Target, shikimate kinase from Corynebacterium: MSYQSLIYLVGPPGAGKTTIGRRLASALSTTFIDTDERLAHSFGMPCGEIIRTRGLAEFRQAEAEVIRNTLAETGIVSLGGGAVETPAVRDMLREHTVVWLDVSPAEGVRRTSGDTNRPLLAADDPLARYIALRESRTPLYSDLCDMRVRTDQCSPQQAVAKILNWCEDHPDTHPPTTNPEALEHGETVF

Starting nanobody, numbered sequentially along the chain: EVQLVESGGGTVQPGGSLRLSCEVSGTIFDSFYLGWDRQAPGKQRELVATILHDGRTVYADSVKGRFAISRDKDKNTVYLEMNNLKPEDTAVYYCDVWNPYSPFPLRAESWGQGTQVTVSS

Predicted complex (target, then binder):
């Protein structure tokens, strides 16, 4: 059975990138890579704090570098929700399998309303902020993705099955030719 | 520390126009999403407009086509151009910053003091 070497997961917060990504990695006997986790470990602080202390430009440069390094790896790679805002990131992903995990705004708010020691202010509008975030990024996810999975419309197992079935129907690679003369004439044969 | 200073509020007649300004101190101008919220008497605060660092904008349905958010990086200032104002636009308007890349992306990081906009009939 064909196995894709890299699968990128994109989507808004609460879409299930970690849950689906870990399950998919297990099903394919490969690694799960969370790029936000790598960024946090590299800087010794959470991603939001990196932005606060170092600025967005430095964060975006580091984010793109982390993603660029994954191009030489194998696995299921979860991207931060805003990574697709960077043109260089979109360019890197165009040649790879991209799965857009999506969720309704109401469900996304519910999934991301985890407990913290800093409760929402009475004046916050979490649904409106989620919609704004999602609206700003949805065209980017749509333009990049090879498939979309609504994780609020199926179980995690069903989501994984849909991705695996897609991968079987669309093999990520055709083996490149081993004929050196074809390569020397500038033809790429997969 | 984050400092947000709003100005430009006032009283206008229906159909009038106002431009709100928000000066953003420190390094946060290029670090976060910038926006405007409003709170009408007896209502909860609502998001009005947001501008992303790459210039893309998002608006509440109630203000689309009438309001325009913009920024001037040289002045560290965010603007809200409000046209064709209606009585229902009467509210205190707040400049805010938020970090949608944090683990808690649905929360404003900071708010200004607010500026009153009154549309009198």

All structures and effects on binding described here are computed predictions, not measurements.

## Design 1

The first design carries Tyr101Leu/Leu106Ile in CDR3 of the starting nanobody, the initial reference. Tyr101 lies against target Ile51, and Leu106 against target Val109, Pro126 and Tyr130. When the pair is modeled, the complex is destabilized. No reliable pose emerges, so the cause is uncertain, though losing the ring or moving the side-chain branch may spoil the hydrophobic fit.

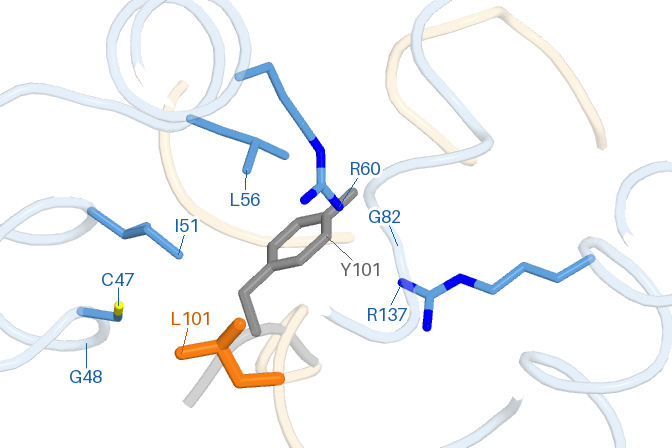
Tyr101Leu near target Ile51 and Arg60, with the old side chain gray, the new one orange and target residues blue. Only one of the repeated predictions is pictured each time, with dashes for its possible hydrogen bonds; a bond that most other predictions lack is treated as absent in the text.

## Design 2

Pro100Tyr/Glu109Gln replaces a proline that grazes target Leu133 and Arg137, and a glutamate paired with target Arg52. As a result, predicted affinity decreases. The model cannot place the binder with confidence. Loss of the charge pair or of proline's loop rigidity could be responsible.

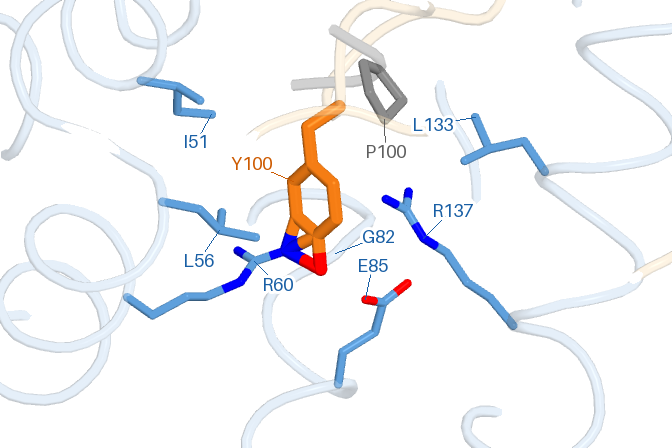
Pro100Tyr near target Leu133 and Arg137.

## Design 3

In Tyr33Lys/Asp54Trp/Tyr101Trp, the original Tyr33 hydrogen-bonds to target Glu85 and Arg137 and touches Leu133. Binder Asp54 sits near the like-charged Glu85, and Tyr101 meets target Ile51. Predicted affinity following these mutations turns out much lower, with no dependable pose. Removing Tyr33's combined polar and aromatic contacts is a plausible cause, but the bulky tryptophans may also contribute.

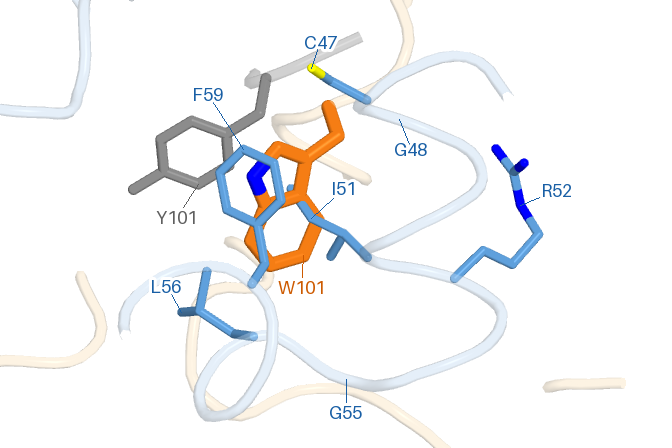
Tyr101Trp near target Ile51 and Leu56, with the variant overlaid on the reference pose.

## Design 4

Leu106Ile/Glu109Gln alters both the hydrophobic contact around target Pro126 and Tyr130 and the salt bridge to target Arg52. If these mutations were made, binding would probably be compromised. The pose is again uncertain. Both also appear in earlier weakened designs, but neither is tested alone.

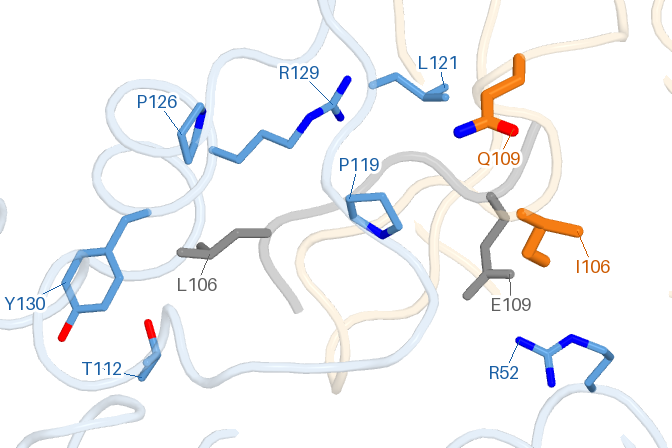
Leu106Ile/Glu109Gln near target Tyr130 and Arg52, with the variant overlaid on the reference pose.

## Design 5

Trp98Glu/Asn99Tyr/Ser102Tyr changes CDR3 where Trp98 rests on target Arg129, Asn99 hydrogen-bonds to the backbone of target Gly48, and Ser102 brushes that glycine. The modeled complex is destabilized and has no well-defined arrangement. Glutamate could in principle pair with arginine, but it probably cannot replace the indole's broad surface, and the tyrosines may crowd the loop.

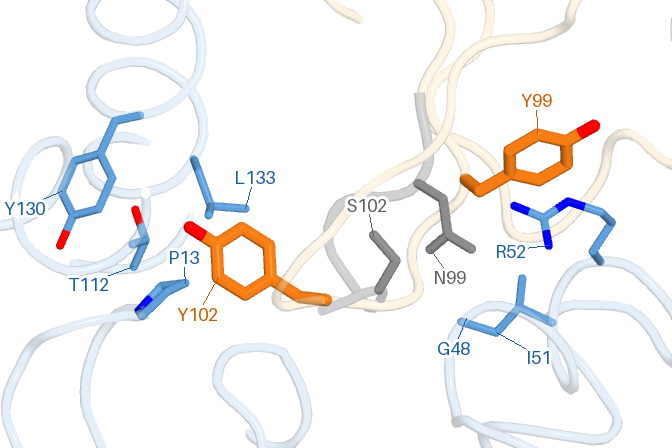
Ser102Tyr and Asn99Tyr near target Gly48 and Ile51, with the variant overlaid on the reference pose.

## Design 6

Phe32Tyr/Asp96Asn modifies a CDR1 ring touching target Ile51 and Arg52, and a CDR3 aspartate salt-bridged to target Arg129. As a result, predicted affinity increases greatly, and this design becomes the reference. Tyr32 stays on Ile51, Asn96 only grazes Arg129, and binder Ser31 gains packing and a backbone hydrogen bond at target Leu56. The contacts do not readily explain so large a gain, although Arg129 has another acidic partner in binder Asp37 and may not need Asp96.

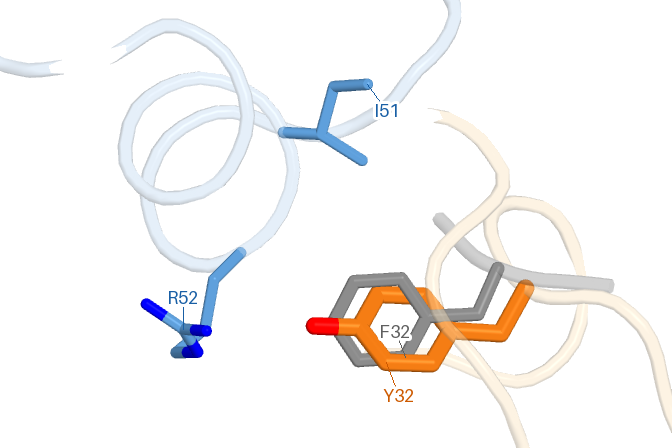
Phe32Tyr beside target Ile51 and Arg52.

## Design 7

Tyr32Leu/Leu52Phe/Arg56His replaces the ring on target Ile51 and two CDR2 residues touching target Ser136, with Arg56 also bonding to its backbone. Computed affinity turns out essentially unchanged, and the reference stays. Leu32 makes no lasting contact and His56 lacks the hydrogen bond, while Phe52 spreads across target Ala132, Leu133 and Ser136. These gains and losses may cancel.

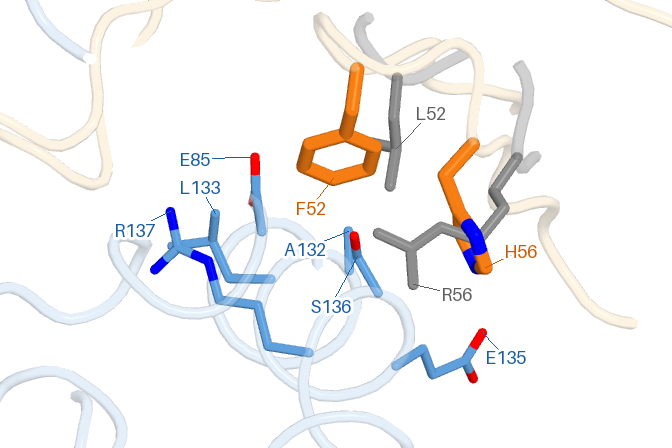
Arg56His and Leu52Phe near target Ala132, Leu133 and Ser136.

## Design 8

Ser31Asn/Leu52Ile changes the serine that touches and hydrogen-bonds to target Leu56, and the leucine on target Ser136. With these mutations, binding would probably be weakened. Asn31 keeps the backbone bond but leans toward target Gly55, and Ile52 still meets Ser136. Binder Tyr32 loses target Ile51 and binder Arg107 loses target Leu121, suggesting a looser fit beyond the mutated sites.

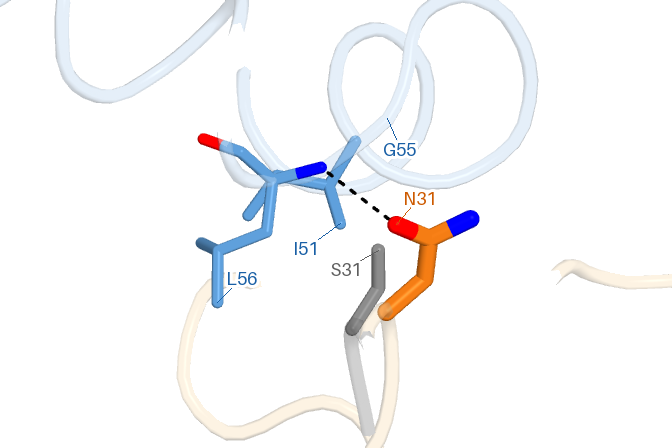
Ser31Asn near target Gly55 and Leu56.

## Design 9

Tyr32Leu/Asn96Asp/Phe104Gly affects residues that respectively touch target Ile51, skim Arg129 and rest on Thr112. When it is modeled, the complex is destabilized. Asp96 recovers its salt bridge, while Leu32 and Gly104 make only marginal contact. Because Leu32 is tolerated in design 7, the restored charge or glycine's flexibility is the likelier cause.

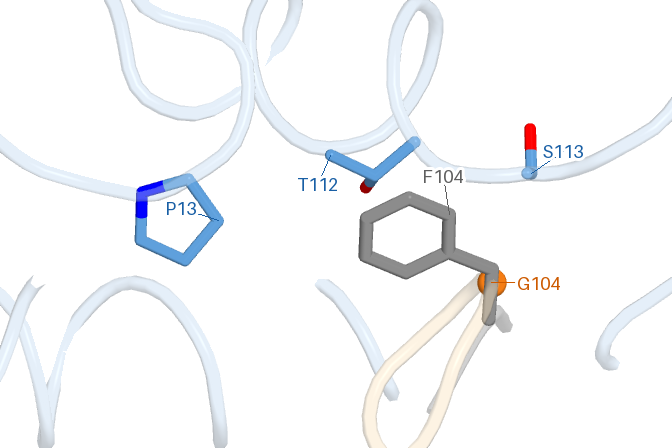
Phe104Gly near target Pro13 and Thr112.

## Design 10

Arg56Thr/Tyr101Glu replaces the arginine bonded to the backbone of target Ser136 and the tyrosine lying against target Cys47 and Ile51. As a result, predicted affinity increases, making this the reference. Thr56 scarcely reaches Ser136. Glu101 forms a salt bridge with target Arg60, touches Ile51 and Phe59, and bonds backbone to backbone with Gly48. This polar anchoring may outweigh its proximity to the target's acidic Asp36, though its effect is not isolated.

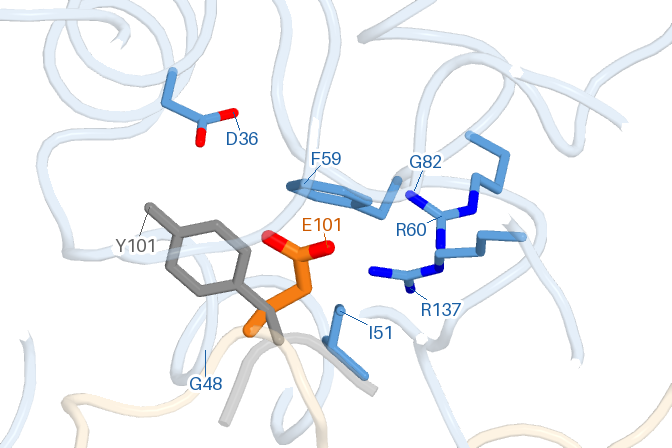
Tyr101Glu among target Asp36, Ile51, Phe59 and Arg60.

## Design 11

Asn99Val/Leu106Asp removes an asparagine that bonds to target Gly48 and touches Ile51, and a leucine nestled among target Arg129, Tyr130 and Leu133. Predicted affinity turns out far lower, and no trustworthy pose remains. Burying a carboxylate in a largely hydrophobic site is probably costly, and valine has no side-chain hydrogen bond to offer.

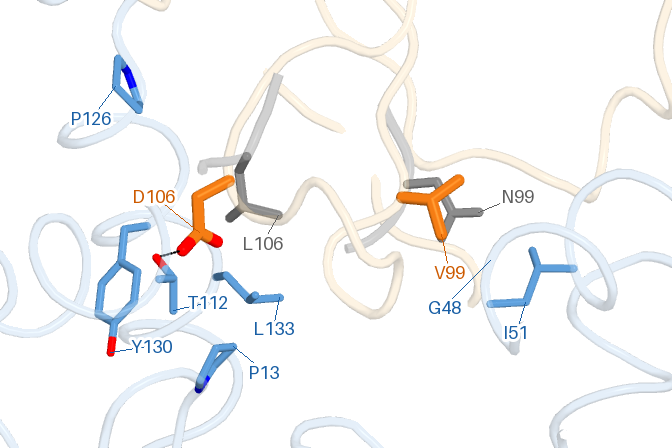
Leu106Asp and Asn99Val near target Tyr130, Leu133 and Gly48.

## Design 12

Tyr32Phe/Glu101Tyr reverts a residue now only skimming target Ile51 and Arg52, and the glutamate paired with target Arg60. If both were reverted, binding would probably be little affected, so the reference is retained. Phe32 settles against Ile51 and Arg52. Tyr101 packs broadly and hydrogen-bonds to target Arg60, Glu63 and the Gly82 backbone, apparently substituting for the salt bridge. The result also hints that Asn96 matters more than Tyr32 in design 6.

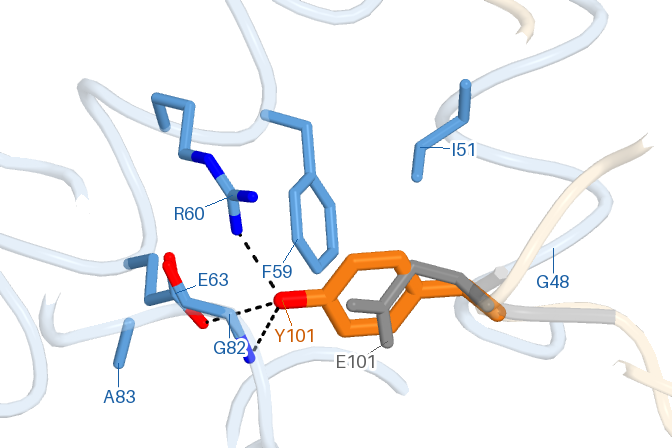
Glu101Tyr among target Arg60, Glu63 and Gly82.

## Design 13

Leu52Ala/Thr56Arg/Phe104Glu changes two CDR2 residues at the edge of contact with target Ser136, and a ring resting on target Pro13 and Thr112. The modeled complex is stabilized, and this design becomes the reference. The pose shifts. Arg56 forms a salt bridge with target Glu85, hydrogen-bonds to Ser136 and touches Leu140, while binder Tyr33 also gains a bond to Ser136. Ala52 makes little contact and Glu104 none that persists. Since earlier references also carry Arg56, the gain may depend on the shifted pose, perhaps permitted by the smaller Ala52.

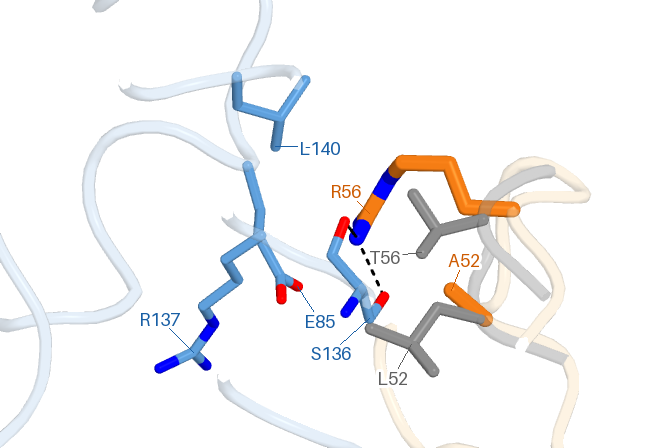
Thr56Arg and Leu52Ala near target Glu85, Ser136 and Leu140, with the earlier binder overlaid on the new pose.

## Design 14

In Ser31Arg/Pro100Tyr/Glu101Gln, all the original residues touch target Leu56, and Glu101 now pairs with target Arg60 and Arg137. As a result of the mutations, predicted affinity decreases sharply, leaving no credible pose. Glutamine offers neither glutamate's charge nor tyrosine's ring, and the larger residues at 31 and 100 may crowd Leu56.

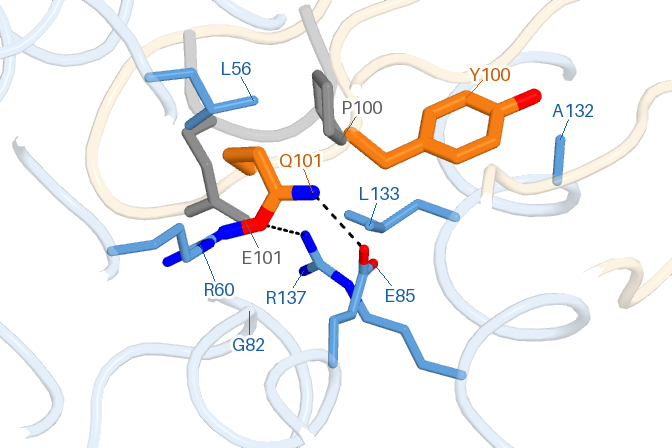
Glu101Gln and Pro100Tyr near target Leu56, Arg60 and Arg137.

## Design 15

Trp98Pro/Leu106Phe replaces two residues lying against target Arg129 and Leu133, with Leu106 also reaching Tyr130. Predicted affinity turns out much lower. Pro98 has no stable contact, and Phe106 keeps only Arg129, through packing and a backbone hydrogen bond. Both lose Leu133, suggesting that this hydrophobic patch is central, although proline may also distort the loop.

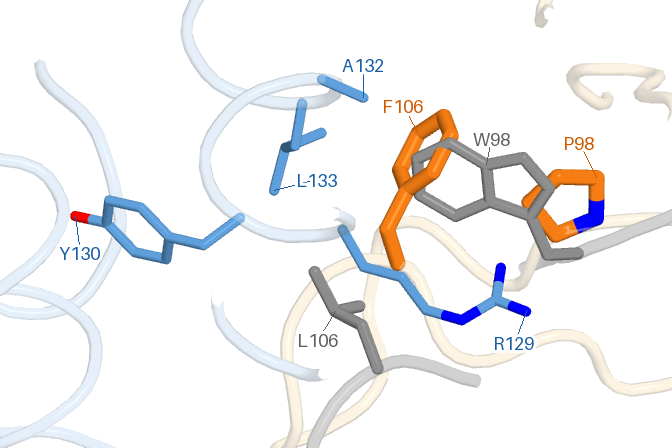
Leu106Phe and Trp98Pro near target Arg129, Tyr130 and Leu133.

## Final design and target preferences

Design 13 is the best overall, with a confidently modeled interface and far stronger predicted binding than the start. It carries Phe32Tyr/Leu52Ala/Asp96Asn/Tyr101Glu/Phe104Glu.

Final sequence: EVQLVESGGGTVQPGGSLRLSCEVSGTIFDSYYLGWDRQAPGKQRELVATIAHDGRTVYADSVKGRFAISRDKDKNTVYLEMNNLKPEDTAVYYCNVWNPESPEPLRAESWGQGTQVTVSS

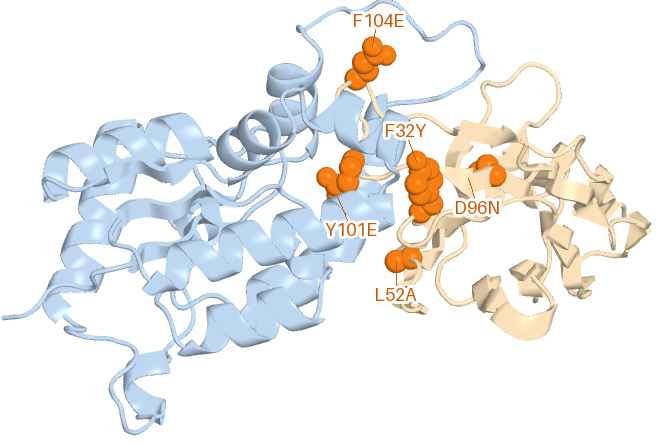
The final complex, with the target pale blue, the binder pale orange and side chains that differ from the start as orange spheres.

The predictions favor hydrophobic cover of the target helix bearing Arg129, Tyr130 and Leu133, supplied by binder Trp98 and Leu106, with Leu47 and Val58 alongside at target Ala132. Target Glu85 and Ser136 suit hydrogen-bond donors, namely binder Tyr33 and, in the final pose, Arg56. Near target Arg60, binder position 101 appears to need packing plus a polar tip, from glutamate or tyrosine. Compact Ser31 and Pro100 fit against target Leu56, and neutral Asn96 seems preferable while binder Asp37 pairs with target Arg129.

Binder positions 32 and 52 accept varied side chains, and 104 need not be aromatic. The predictions argue against replacing Tyr33, Trp98 or Asn99, changing the shape or charge of Leu106, and adding bulk at 31 or 100. Because mutations are always tested in combination, these preferences remain inferences.